Working through minibinder mutations against a Kurthia PilZ domain protein

The target, a PilZ domain protein from Kurthia: MEYKRSESFRHILIKPVDVQYSCNVDQQVALTRTGKMLDISPSGMSLLVTKQLTDEEKEYPLLLSFCLYKQTIESQGAIRWERFHPEGYQYGIEMVESTQLENIIVSELKQRRRQEVLDAKKGTF

The starting binder, 78 residues long: SPLLEKIARDRKEVMEEIDKADLPEDDKEIARLFADLSVADILRFMRENPGASLEEYLAKIDRNIDQAWAFLNLFKMN

Backbone model:
Amino acid sequence: MEYKRSESFRHILIKPVDVQYSCNVDQQVALTRTGKMLDISPSGMSLLVTKQLTDEEKEYPLLLSFCLYKQTIESQGAIRWERFHPEGYQYGIEMVESTQLENIIVSELKQRRRQEVLDAKKGTF
Amino acid sequence: SPLLEKIARDRKEVMEEIDKADLPEDDKEIARLFADLSVADILRFMRENPGASLEEYLAKIDRNIDQAWAFLNLFKMN
């Protein structure tokens, strides 16, 4: 009765992916910061940042920009959970629903994963 | 050892599913390599962290095997 693993869609990233993120708060200019994507699925990611988001910042969708393979992906996501991390704070983010966005993430992630395997086979760094 | 037996069993399960998948043989080969890299990473972790707890070893095994499954599932998507 092996059901759990055949349904896994979250990909832990061997090499960190930098994420440019900004918080859109009404009375403040949105500042772009850089975090690290620790894992990704077609519908979400977890993001590691060094500075804890304020309660106000958590109430608004994050604007996100990142590259998994060759295409820059721009998206929005809602914070669903927060967790302490040795290097800061980890946030679970659910992406705004978009079939086009999910397809792009899947395509870029397939290419990234394929390249990672080929690089590991060759010993390339 | 019980940990090595678990690793072998978990690897065998994912390899059997790769073999059954309706995928081109080139994609199956890449999925098998990723699964083997995932296992190799478990073994490296255990060698480099002899003081880790049993719970930490089991979590590492499960996390890496889940990644091999996620890799396979990604290739099954459109």

The site combines the target's N-terminal loop, around Arg5 to Ile14, with a helical stretch from about Val106 to Leu118 and the tail beyond it. The binder faces it mainly with its second and third helices. All structures and binding effects here are computed rather than measured, and may be mistaken.

Step 1. Problem: Binder Trp69, on helix 3, rests against target Arg5 and Ser6. True or false: Trp69→Tyr costs the binder some binding. Solution: False; predicted binding improves, and the mutation is kept. Tyrosine touches the same residues, while target Arg5 gains packing from binder Asp62 and loses its salt bridge to binder Asp10. These contacts do not readily explain the gain.

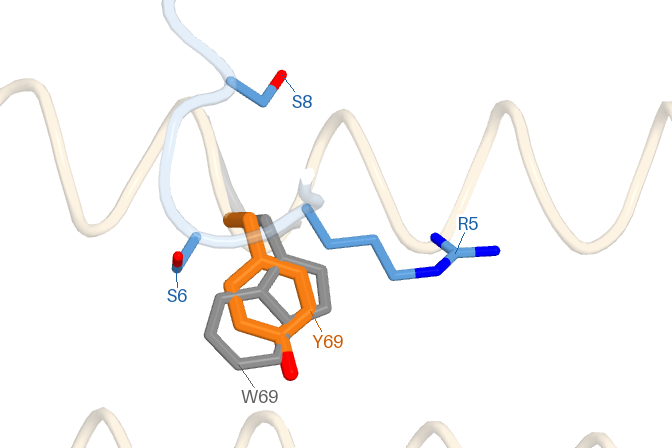
Trp69→Tyr, with the old side chain gray, the new one orange, and target Arg5, Ser6 and Ser8 blue. Each close-up shows one of several predicted models, with close polar atoms joined by dashes; a bond that most other predictions lack is treated as absent in the text.

Step 2. Problem: Binder Asp27, on helix 2, forms a salt bridge with target Arg114. What does Asp27→Gln do to binding? Solution: It impairs predicted binding and is dropped. Glutamine finds no lasting contact, probably because a neutral amide cannot replace the attraction between opposite charges.

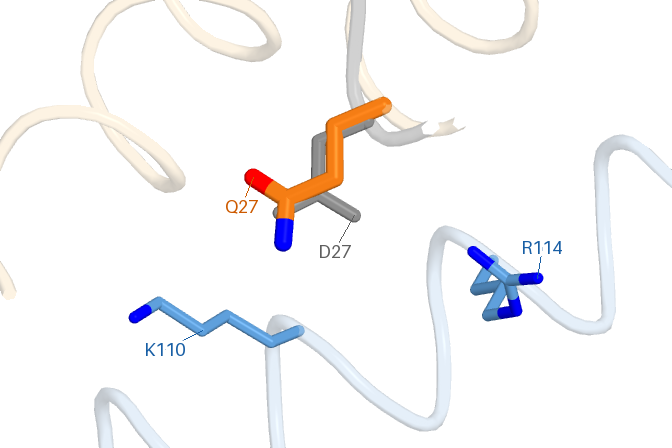
Asp27→Gln beside target Lys110 and Arg114.

Step 3. Problem: On binder helix 3, Asp66 pairs with target Arg5, and Ala70 touches target Ser8 and His11. Do Asp66→Trp and Ala70→Gln reduce the binder's hold? Solution: Yes, the modelled hold falls sharply, and the pair is discarded. Tryptophan lies against target Arg5, Ser8 and Phe9, while glutamine makes only glancing contact. Target Arg5 loses its salt bridges to binder positions 62 and 66, a plausible cause, though neither mutation is tested alone.

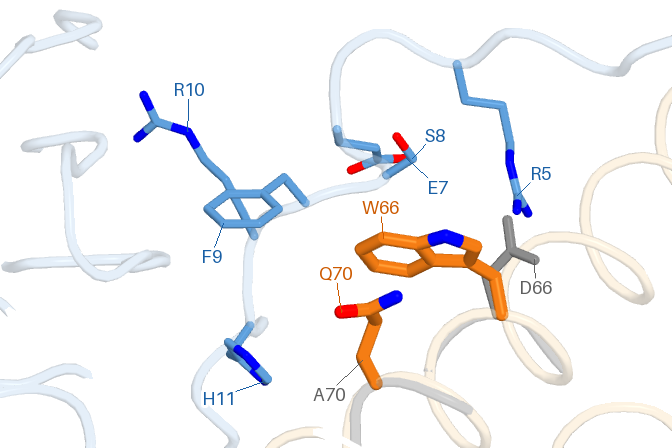
Asp66→Trp and Ala70→Gln near target Arg5, Ser8, Phe9 and His11, with the old binder overlaid on the new pose.

Step 4. Problem: Binder Asp10, on helix 1, now only grazes target Arg5, and Phe71, on helix 3, leans on target Arg113 and Val117. True or false: Asp10→Glu with Phe71→Thr sacrifices binding. Solution: False; computed binding rises, and both are carried forward. The longer glutamate forms a salt bridge with target Arg5, and threonine hydrogen-bonds to target Arg113. Either mutation could be responsible.

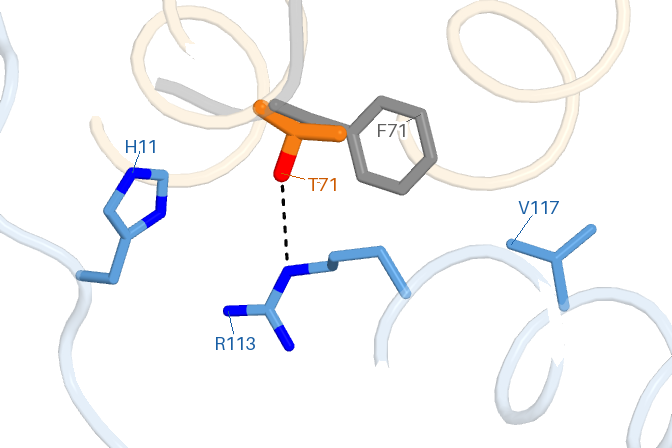
Phe71→Thr with target His11, Arg113 and Val117.

Step 5. Problem: Binder Phe34, on helix 2, contacts target Arg113 and Val117, and binder Tyr69 contacts target Arg5. How do Phe34→Ile and Tyr69→Phe affect binding? Solution: They severely impair predicted binding, and neither is kept. Both positions retain their partners, but binder Gln67 loses its hydrogen bonds to the target backbone. Altered shape or the missing hydroxyl may shift the fit; the contacts do not settle the cause.

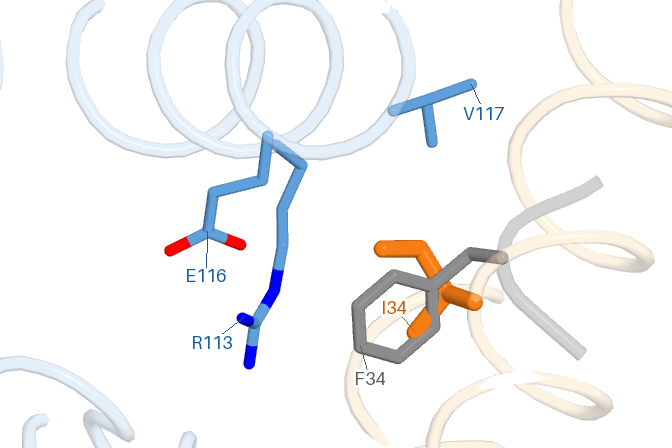
Phe34→Ile near target Arg113, Glu116 and Val117.

Step 6. Problem: Binder Glu10 pairs with target Arg5, and binder Thr71 hydrogen-bonds to target Arg113. Do Glu10→Asp and Thr71→Ser loosen the hold? Solution: No, the predicted hold is about the same, and the best design so far stands. Both bonds disappear, which suggests that step 4 owes more to removing the bulky ring than to forming them.

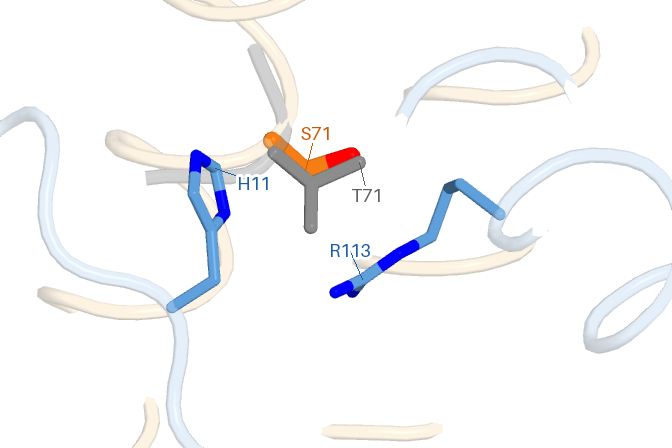
Thr71→Ser beside target His11 and Arg113.

Step 7. Problem: Binder Ile65, on helix 3, touches target Arg5. Met77, in the binder's terminal loop, nestles against target Phe9, Pro42 and Val106. True or false: Ile65→Thr with Met77→Gln costs binding. Solution: False; predicted binding is roughly retained, though the pair is not adopted. Threonine still meets target Arg5. Glutamine keeps the contact with target Val106 and a backbone hydrogen bond to target Lys110, which may be enough.

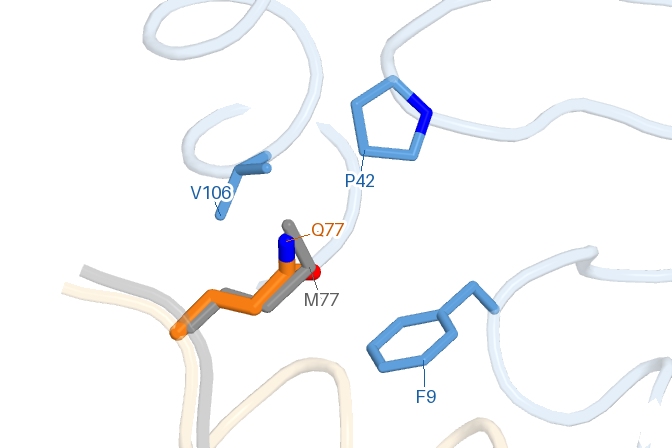
Met77→Gln with target Phe9, Pro42 and Val106.

Step 8. Problem: Binder Gln67, on helix 3, hydrogen-bonds to the backbone of target Arg10 and Ile12. What does Gln67→Leu do? Solution: It leaves computed binding essentially unchanged and is set aside. Leucine lies against target Ile12, but its side chain cannot make those bonds, so they appear dispensable and are unlikely to explain step 5 alone.

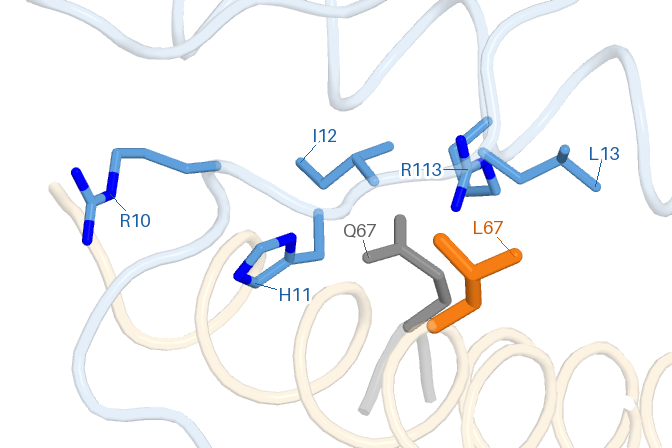
Gln67→Leu near target Arg10, His11 and Ile12.

Step 9. Problem: On binder helix 3, Asp62 forms a salt bridge with target Arg5, and Phe75 touches target Lys110 and Arg114. Do Asp62→Asn and Phe75→Tyr weaken the hold? Solution: No, the modelled hold is similar, and neither is adopted. The bridge goes, while tyrosine hydrogen-bonds to the backbone of target Lys110. The effects may cancel, or both may be small.

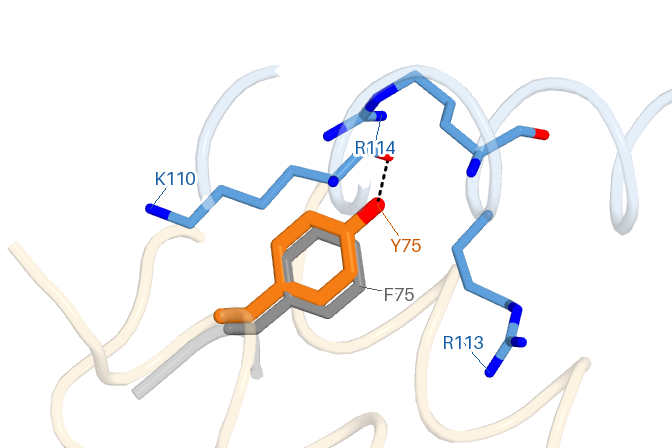
Phe75→Tyr beside target Lys110, Arg113 and Arg114.

Step 10. Problem: Binder Glu10 pairs with target Arg5, whereas Ala31, on binder helix 2, has no consistent target partner. True or false: Glu10→Asp with Ala31→Leu loses binding. Solution: False; predicted binding stays about level, and the best design so far is unchanged. Aspartate keeps the salt bridge this time, and leucine gains no stable contact, probably leaving the interface much as it was.

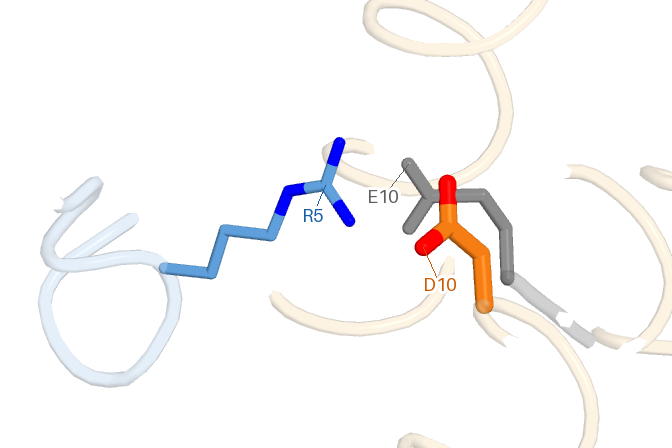
Glu10→Asp with target Arg5.

Step 11. Problem: Binder Leu33, on helix 2, touches target Val117, and binder Ala70 meets target Ser8 and His11. How do Leu33→Arg and Ala70→Gln affect binding? Solution: They enhance predicted binding, and both are kept. Arginine hydrogen-bonds to the backbone of target Val117, and glutamine to that of target Arg10, as binder Gln67 gives up its bonds. Binder Phe34 and Asp41 now reach target Phe125. These additions may explain the gain, and they cast suspicion on Asp66→Trp in step 3.

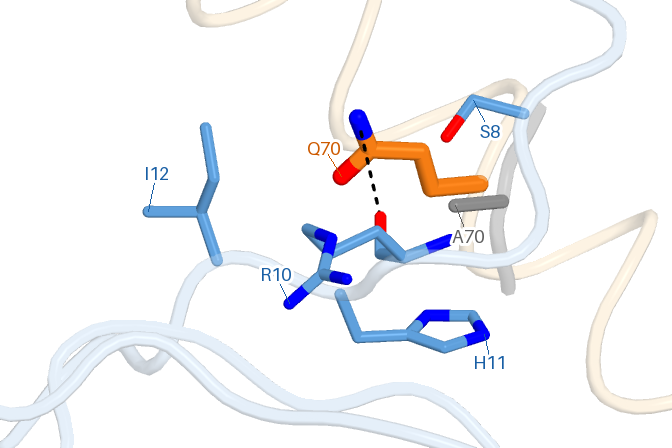
Ala70→Gln among target Ser8, Arg10, His11 and Ile12.

Step 12. Problem: Binder Asp41, on helix 2, touches target Phe125. Leu74, on binder helix 3, sits among target His11, Val106, Leu109 and Lys110. Do Asp41→Asn and Leu74→Arg reduce the hold? Solution: Yes, the predicted hold is far weaker, and the pair is rejected. The binder cannot be placed reliably, so its new contacts are unknown. Forcing a long, charged side chain into a largely nonpolar pocket is a plausible cause.

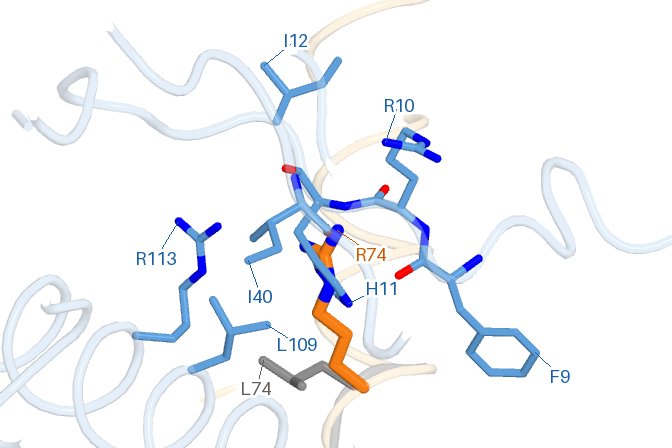
Leu74→Arg overlaid on the earlier design's pose, near target His11, Leu109 and Arg113.

Step 13. Problem: Binder Leu37, on helix 2, contacts target Val117, Ala120, Lys122, Gly123 and Phe125, while binder Thr71 bonds to target Arg113. True or false: Leu37→Ile with Thr71→Phe costs binding. Solution: True; much predicted binding is lost, and both are dropped. Isoleucine reaches only target Ala120, and phenylalanine returns to target Val117 without threonine's hydrogen bond. Poorer packing against the tail and restored bulk may both contribute.

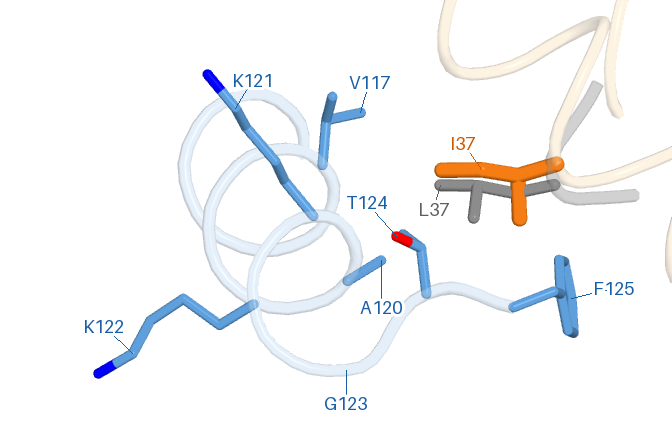
Leu37→Ile beside target Val117 and Ala120 through Phe125.

Step 14. Problem: Binder Glu10 pairs with target Arg5, and binder Arg33 bonds to the backbone of target Val117. What do the reversions Glu10→Asp and Arg33→Leu do? Solution: They leave computed binding about unchanged and are not adopted. Both bonds vanish, although leucine still touches target Val117. This points to binder Gln70 as the likelier source of the gain in step 11.

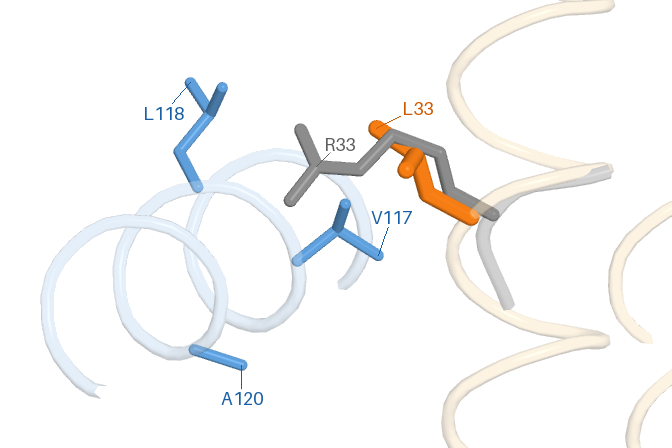
Arg33→Leu with target Val117, Leu118 and Ala120.

Step 15. Problem: Binder Arg33 engages target Val117, and binder Phe34 contacts target Ile14, Arg113, Val117 and Phe125. Do Arg33→Trp and Phe34→Asp loosen the hold? Solution: No, the predicted hold is much the same, and the best design so far stays. Tryptophan settles against target Leu118 and Lys121, and aspartate forms a salt bridge with target Arg113, perhaps offsetting the loss of phenylalanine.

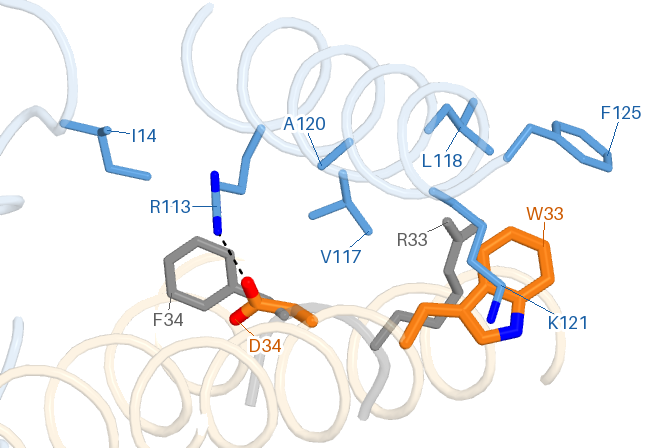
Arg33→Trp and Phe34→Asp near target Arg113, Val117, Leu118 and Lys121.

Step 16. Problem: Binder Asp66 pairs with target Arg5, and binder Leu74 fills the pocket by target Val106 and Leu109. True or false: Asp66→Glu with Leu74→Glu costs binding. Solution: True; predicted binding drops steeply, and neither is kept. Binder Glu66 loses the salt bridge, and binder Glu74 engages only target His11, with a hydrogen bond. Lost nonpolar packing and lost charge pairing are both credible causes.

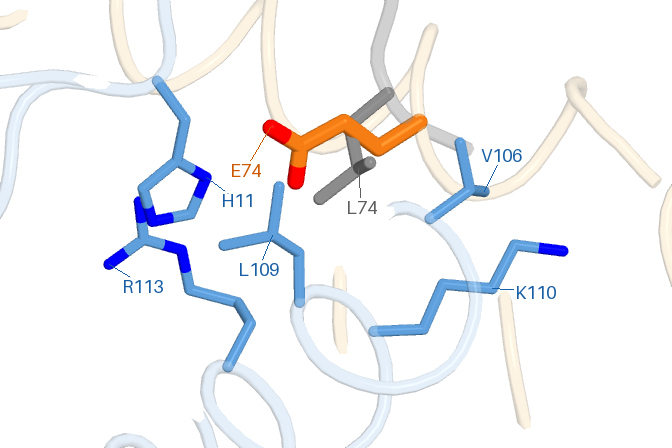
Leu74→Glu among target His11, Val106, Leu109 and Lys110.

The best design overall comes from step 11. It carries Asp10→Glu, Leu33→Arg, Trp69→Tyr, Ala70→Gln and Phe71→Thr, and is predicted to bind far better than the start, with a confidently modelled interface.

Its sequence: SPLLEKIARERKEVMEEIDKADLPEDDKEIARRFADLSVADILRFMRENPGASLEEYLAKIDRNIDQAYQTLNLFKMN

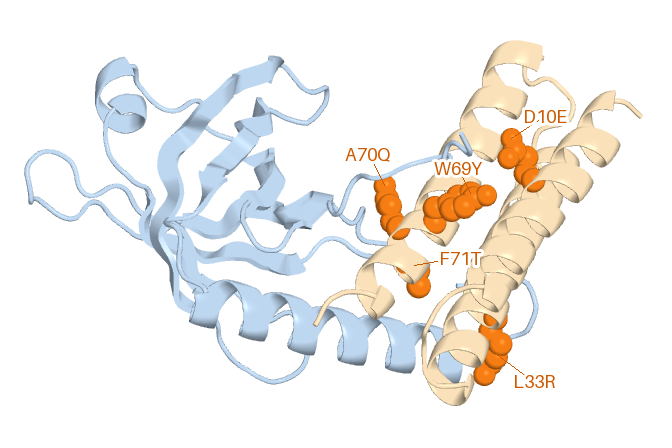
The final complex, with the target pale blue, the binder pale orange and side chains that differ from the start as orange spheres.

The predictions favor acidic binder residues facing the target's arginines, notably Asp27 opposite target Arg114 and probably Asp66 opposite target Arg5. They also favor leucine at binder position 74, against target Val106 and Leu109, and at 37, against the target's tail, although that evidence comes from paired mutations. Binder helix 3 does well with tyrosine at 69, glutamine reaching the target backbone from 70, and a small hydroxyl-bearing side chain at 71. Binder positions 10, 33, 62, 65, 67, 75 and 77 appear more forgiving.

The same predictions argue against neutralizing Asp27 and, less certainly, against charge at 74, larger side chains at 66, phenylalanine at 69 or 71, and isoleucine at 34 or 37.